Interviewer: An arginine sits on a helix of our target, a bacterial phosphocarrier protein, near a patch of alanines, isoleucine and methionines. Facing it is the sheet of a 92-residue minibinder.

The target sequence is MLEQDIVVSNRLGLHARASAKLVQLVSRFKSGVWLLNKGREVNAQSIMGVMMLAAGMGTSLTVRADGPDEVDALAAVIDLFNRKFDEGA

The starting binder is DERLEILNRLRSLSVDIFRDFYGFDVDEENSMDTFSFQDPEQSELLPGTLLDYVMIGTDKYDSSRRFLFYAEFKADKNLNLIPTFVIFTKLN

Here is the predicted structure of the unmutated complex.
């Protein structure tokens, strides 16, 4: 099990499009992935859960990955956030 | 109401996209969907409006096969809803 803190840096945050990209990404791994914010924990495989976080730009999140490919899963998720979900801003 | 009308239009278009591009039929009775205006301050459908549509869908012929569908739609000057970006992911 691995955890790493990140900050949401895309302008629209975890709105529907970004959330769908995250779910698509994590679905490719065998590890479970969760997002933690202010004591709330959502499964990153759940589009409704991710969207209900309503994590806007500047929100701090913890990413948790747990499973056989957890290192690769965590790295991929962090990379997606750092690329601002490819939204240009 | 207007929200339901928009949702029904987006659903109909998205079911057609499923059939035409992904080759299977959606079991609408066992699927869930919603939409939102991409600009949270917007509440009306106007030319140029961006809409986010999400469906957690079930295959009509195999209820154990589920998928995530996301589509961004843009309203043109005649308020036709044009898909501009699509994500499709099989779930488990």
């Amino acid at each position: 099990m691995l955890e790493q803190d990140i900050v949401v840096s895309n302008r629209l945050g975890l709105h529907a499009r970004a959330s769908a990209k995250l779910v698509q990404l994590v679905s490719r791994f065998k590890s479970g992935v969760w997002l933690l914010n202010k004591g709330r924990e959502v499964n990153a495989q759940s589009i409704m859960g991710v969207m209900m976080l309503a994590a806007g730009m500047g929100t701090s999140l913890t990413v948790r990955a747990d499973g056989p490919d957890e290192v690769d899963a965590l790295a991929a998720v962090i990379d997606l956030f750092n690329r601002k979900f490819d939204e240009g801003a | 109401d207007e929200r339901l009308e928009i949702l029904n239009r987006l659903r109909s278009l998205s079911v057609d996209i499923f059939r035409d591009f992904y080759g299977f039929d959606v079991d609408e009775e066992n699927s869930m969907d919603t939409f939102s205006f991409q600009d949270p301050e917007q509440s009306e459908l106007l030319p140029g409006t961006l809409l986010d549509y999400v469906m957690i869908g079930t295959d009509k012929y195999d209820s154990s096969r589920r998928f995530l569908f996301y589509a961004e739609f843009k309203a043109d000057k005649n308020l036709n809803l044009i898909p501009t970006f699509v994500i499709f992911t099989k779930l488990n």

What kind of evidence do we have?

Designer: Every structure and outcome here is a computer prediction, with no binding measurements behind it.

Interviewer: Take D52S/F85Q. Binder D52 rests against target A16, and F85 against target R17 and K21. Does this variant gain or lose affinity?

Designer: It loses a great deal of predicted affinity, and no reliable complex emerges. Removing the ring beside those long side chains may contribute, but the two mutations can't be separated.

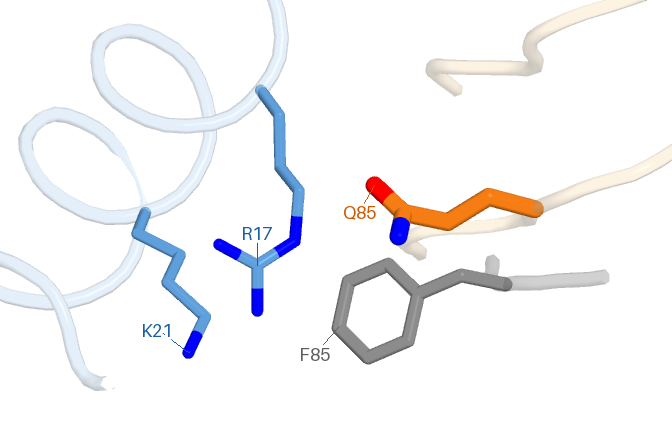
F85Q beside target R17 and K21, with the old side chain gray, the new one orange and target residues blue. Only one of the repeated predictions is pictured each time, with dashes for its possible hydrogen bonds; some don't hold up in repeat predictions, and the text doesn't count them.

Interviewer: Binder Y70 covers target A16, R17 and A20, while T89 meets target Q24. My colleague thinks Y70K/T89S binds more poorly than the start. Is that so?

Designer: Yes, far more poorly in the prediction, with no dependable placement. Lysine may be unwelcome beside the positive arginine, though T89S could also matter.

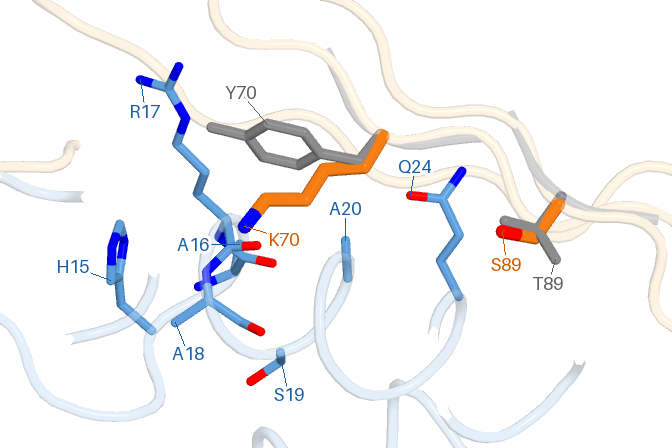
Y70K/T89S laid onto the earlier design's pose, with target residues including A16, R17, A20 and Q24.

Interviewer: L68A shortens a leucine touching target A20, V23 and I47. Would you keep it or drop it?

Designer: Drop it; predicted binding suffers, and the docking becomes uncertain. The starting design seems to need that hydrophobic contact.

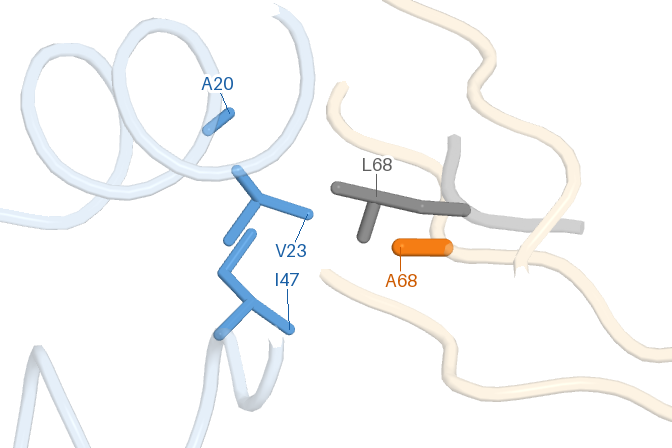
L68A with target A20, V23 and I47.

Interviewer: I56E puts an acid where isoleucine lies against target I47 and M48. Does affinity rise or fall?

Designer: It is predicted to rise, making this the best design so far. The glutamate hydrogen-bonds to target S46, probably giving the binder a polar anchor beside the hydrophobic patch. Binder T34 also reaches target M48, while binder F88 loses its backbone hydrogen bond to target Q24.

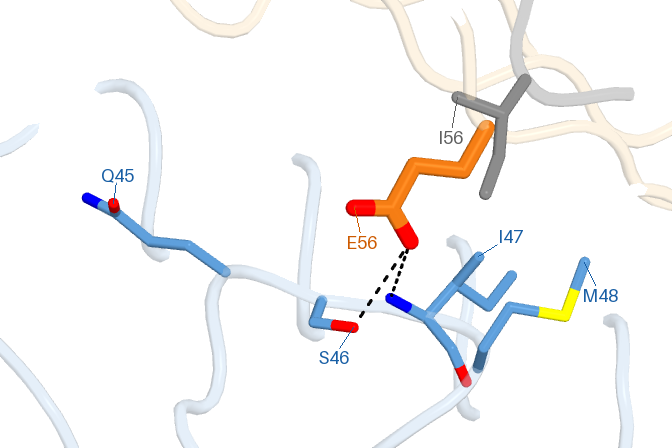
I56E with target Q45, S46, I47 and M48.

Interviewer: With I56E in place, L68A again trims the leucine facing target A20, V23 and I47. My colleague expects weaker binding. Do you?

Designer: No, modelled binding is much stronger, so both mutations carry forward. Of those three, alanine touches only I47, but binder E56 now meets target M48, and binder L91 meets target Q45. Perhaps, once the glutamate anchors the sheet, a small side chain lets it settle better. The same mutation can have opposite effects in different backgrounds.

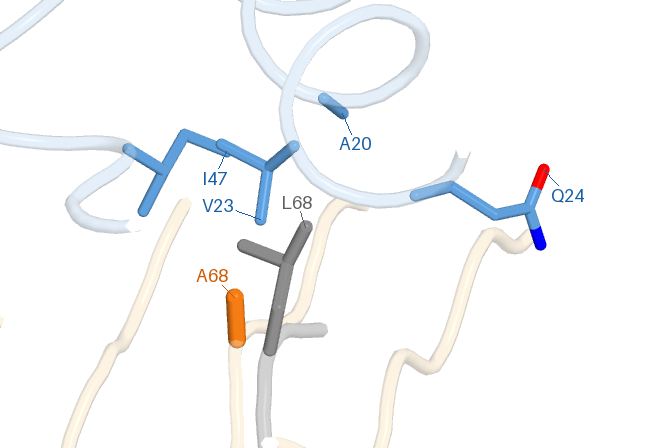
L68A with target A20, V23, Q24 and I47.

Interviewer: Binder I87 lies across target A20, K21 and Q24, and N92 grazes target Q45. Would you keep I87H/N92Q?

Designer: Drop it; predicted binding suffers badly. Histidine hydrogen-bonds to target Q24 and glutamine to the backbone of target F29. However, position 87 lets go of A20 and K21, and binder Y70 loses a hydrogen bond to target R17. The new bonds apparently can't repay those losses.

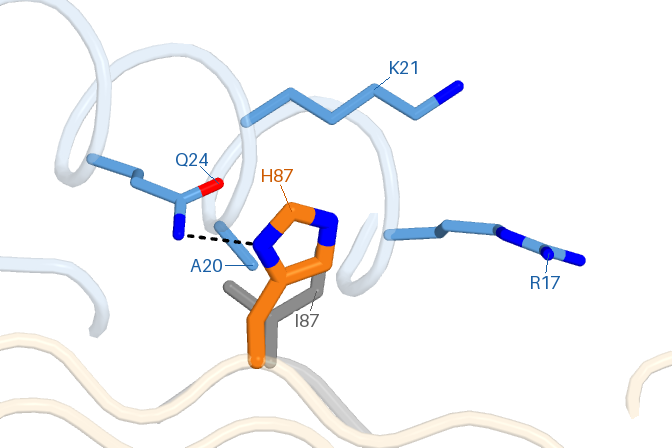
I87H with target R17, A20, K21 and Q24.

Interviewer: Binder E56 hydrogen-bonds to target S46 and the backbone of target I47, a residue binder A68 also touches. Does E56R/A68M gain or lose affinity?

Designer: It loses predicted affinity. Methionine reaches target A20 and V23 as well, but arginine makes neither hydrogen bond and only skims target I47 and M48. Arginine can't accept hydrogen bonds as glutamate does, which may explain the loss, as may renewed bulk at 68.

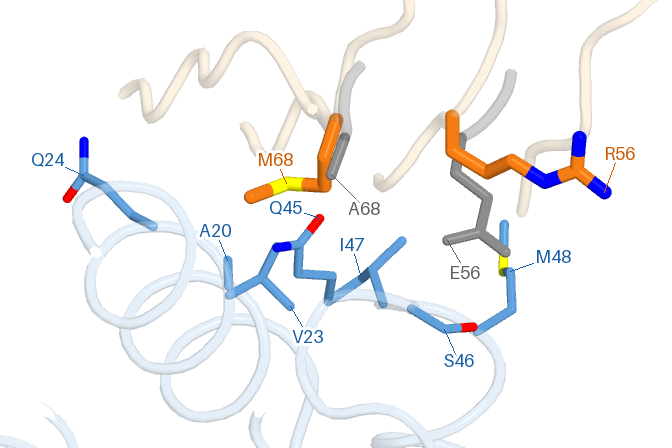
E56R/A68M with target residues including A20, V23, S46, I47 and M48.

Interviewer: A68W/F85D replaces the alanine on target I47 and the phenylalanine on target R17. Is my colleague justified in expecting poorer binding?

Designer: Yes, computed binding is far poorer. Tryptophan adds contacts with target A20, V23 and Q24, and aspartate forms a salt bridge with R17, but binder T89 leaves Q24. I suspect the large ring props the sheet away, though neither mutation is isolated.

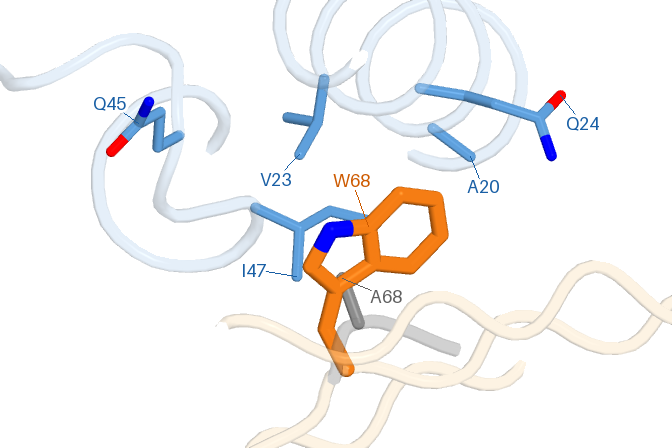
A68W with target A20, V23, Q24, Q45 and I47.

Interviewer: Binder Y70 covers target A16, R17 and A20 and hydrogen-bonds to the arginine, while L91 touches target Q45. Keep or drop Y70W/L91E?

Designer: Drop it; expected binding falls sharply. Tryptophan covers the same residues without the hydrogen bond, glutamate hardly reaches Q45, and binder F85 slips off R17. The tyrosine hydroxyl may matter, but either mutation could be responsible.

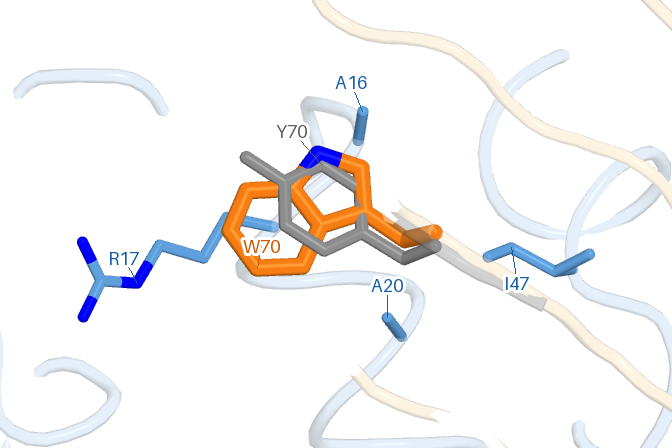
Y70W with target A16, R17, A20 and I47.

Interviewer: S31P changes a loop serine with no lasting target contact. Any gain or loss?

Designer: Neither; predicted affinity is about the same. Proline makes no lasting contact either, and the loop seems to tolerate its rigidity. The serine stays.

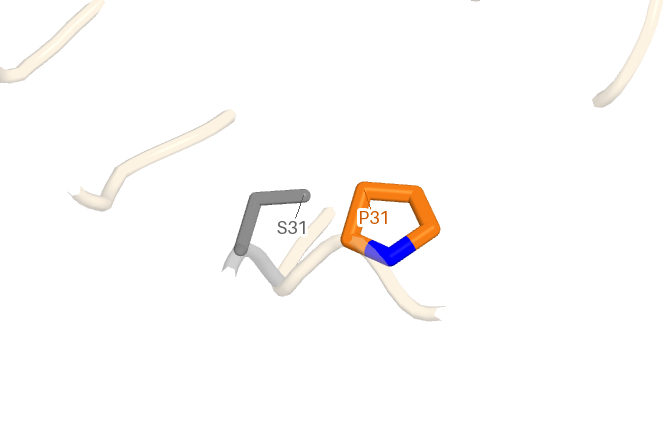
S31P, with no target residue close enough to draw.

Interviewer: Binder V54 touches target A16, I47 and M51, and I87 spans target A20, K21 and Q24. My colleague suspects V54I/I87N weakens binding. Your opinion?

Designer: The prediction agrees. Isoleucine at 54 trades target A16 for M48, while asparagine hydrogen-bonds to Q24 but gives up the packing along that helix. Lost hydrophobic coverage is a plausible cause, although V54I may share the blame.

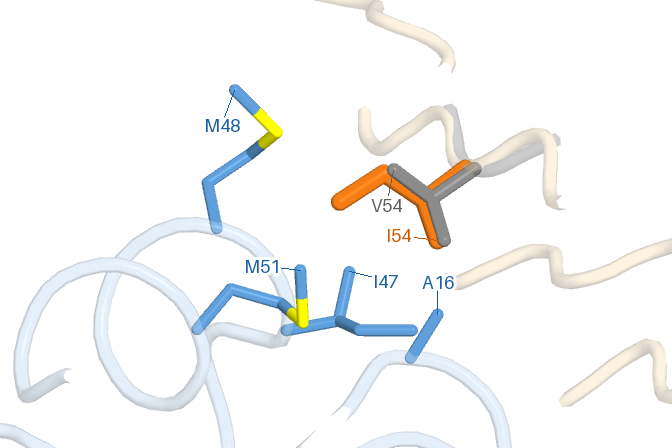
V54I with target A16, I47, M48 and M51.

Interviewer: E72Q changes the glutamate that forms a salt bridge with target R17. Would you keep it?

Designer: No; modelled binding suffers. Glutamine only brushes the arginine, and binder L91 loses target Q45. Since glutamine and glutamate are similar in size, the missing charge is the likely cause.

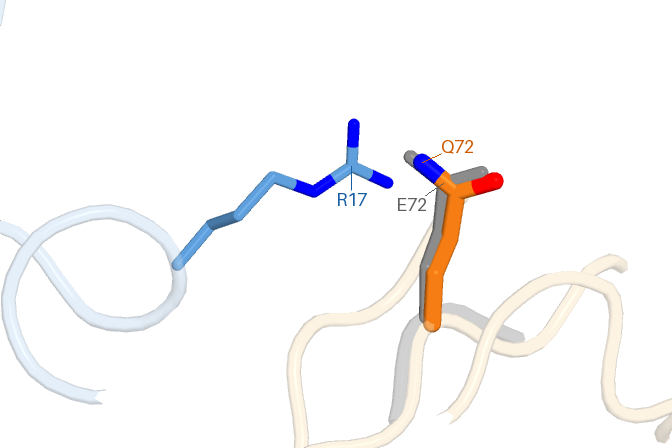
E72Q with target R17.

Interviewer: F85E swaps the ring lying against target R17 for an acid. Does affinity go up or down?

Designer: Neither appreciably, in the prediction, so phenylalanine stays. The new glutamate rests against R17 and forms a salt bridge, but binder E72 loses its own bridge and binder Y70 its hydrogen bond. One partner for the arginine seems simply to displace the others.

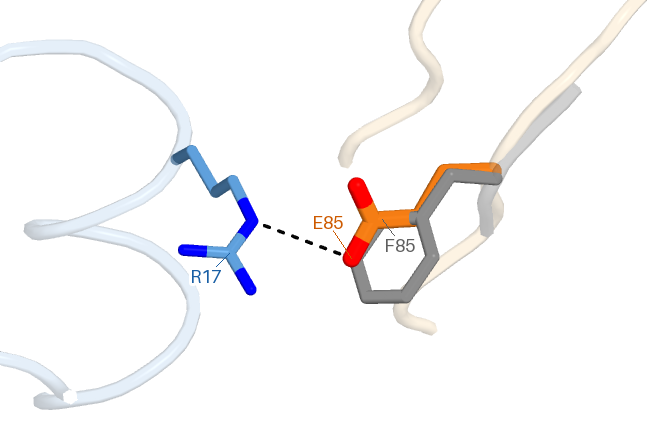
F85E with target R17.

Interviewer: I87Y puts a ring in place of the isoleucine on target A20, K21 and Q24. Does it bind more poorly, as my colleague thinks?

Designer: Yes, predicted binding is much weaker. Tyrosine touches the same residues, but binder Y70 loses its hydrogen bond to target R17, and binder L91 leaves target Q45. The extra bulk may nudge the interface out of alignment.

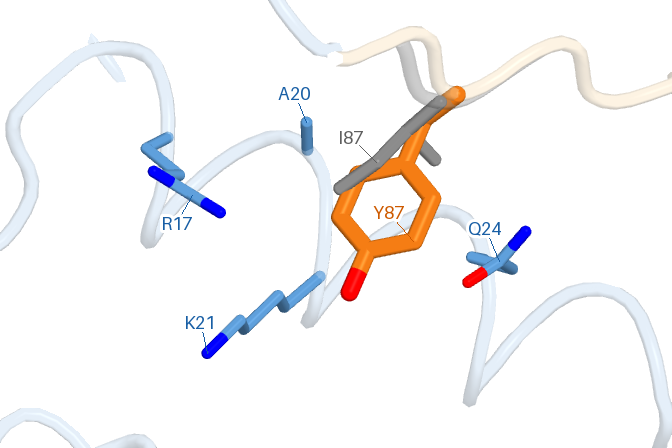
I87Y with target R17, A20, K21 and Q24.

Interviewer: F18I/F21E changes two phenylalanines in the binder's first helix, neither in sustained contact with the target. Keep or drop?

Designer: Keep it; predicted binding improves, and this becomes the best design so far. Neither new residue engages the target. Binder E56 gains a hydrogen bond to the backbone of target M48, while binder L91 loses target Q45. The effect looks indirect, and the contacts don't establish its cause.

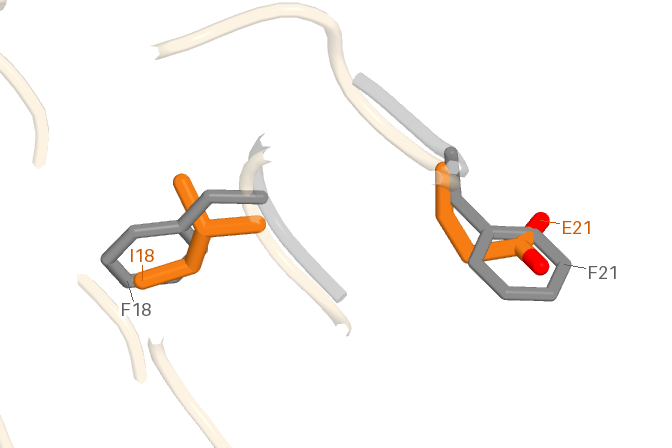
F18I/F21E, with no target residue close enough to draw.

Interviewer: On that background, F85W enlarges the ring against target R17. Is affinity gained or lost?

Designer: Neither; computed affinity hardly moves, and phenylalanine stays. Tryptophan leans on the same arginine, so its extra surface apparently adds little.

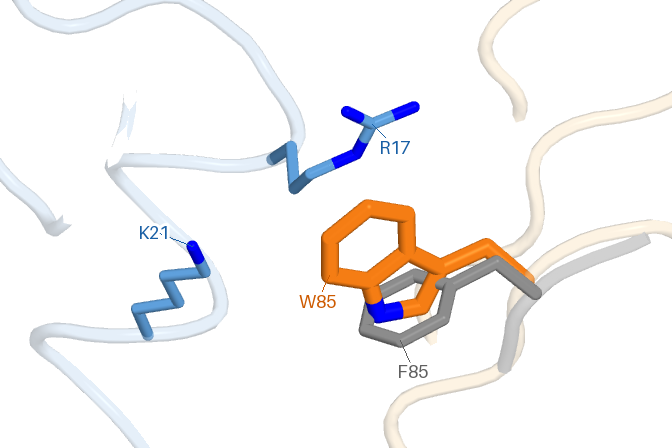
F85W with target R17 and K21.

Interviewer: T89L replaces a threonine touching target V23 and Q24. My colleague expects poorer binding. Do you agree?

Designer: Yes, it is predicted to be far poorer. Leucine touches the same pair, while binder V54 shifts from target A16 to M48. That suggests the larger side chain displaces the sheet.

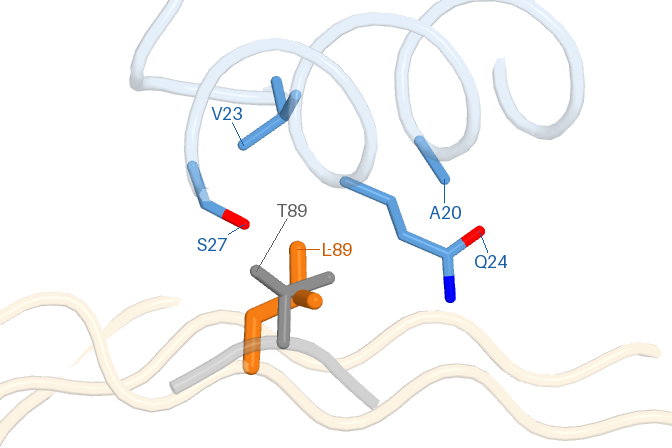
T89L with target A20, V23, Q24 and S27.

Interviewer: Which design comes out best overall?

Designer: The one carrying F18I/F21E/I56E/L68A. It is predicted to bind far better than the start, with a confidently modelled interface.

Its sequence is DERLEILNRLRSLSVDIIRDEYGFDVDEENSMDTFSFQDPEQSELLPGTLLDYVMEGTDKYDSSRRFAFYAEFKADKNLNLIPTFVIFTKLN

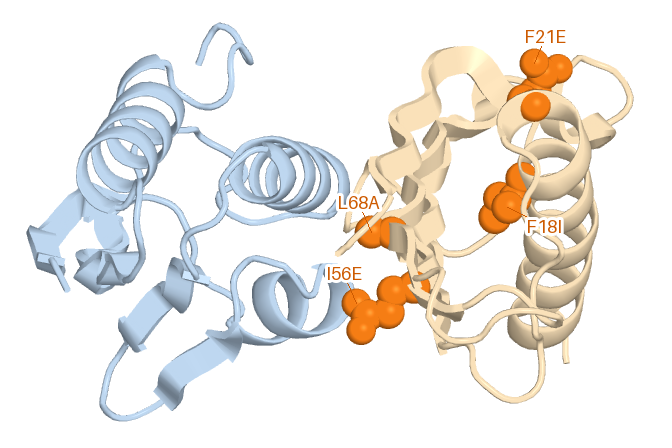
The final complex, with the target pale blue, the binder pale orange and side chains that differ from the start as orange spheres.

Interviewer: So what does this target want from a binder?

Designer: The predictions favor a close-fitting sheet with two acidic anchors. Binder E56 hydrogen-bonds to target S46 and the backbone of target I47 and M48. Binder E72 pairs with target R17, supported by tyrosine at 70 and by position 85, where phenylalanine, tryptophan and glutamate fare similarly.

Around those anchors, they favor modest side chains: valine at 54 against target A16, I47 and M51, isoleucine at 87 along target A20, K21 and Q24, and threonine at 89 against target V23 and Q24. Alanine suits 68 once E56 is present, and binder M32 and T34 cover target M48.

They argue against simply neutralizing 72, or adding bulk at 87 or 89. Less certainly, because those mutations come in pairs, they disfavor positive charge at 56 or 70, tryptophan at 68 or 70, and polar residues at 87.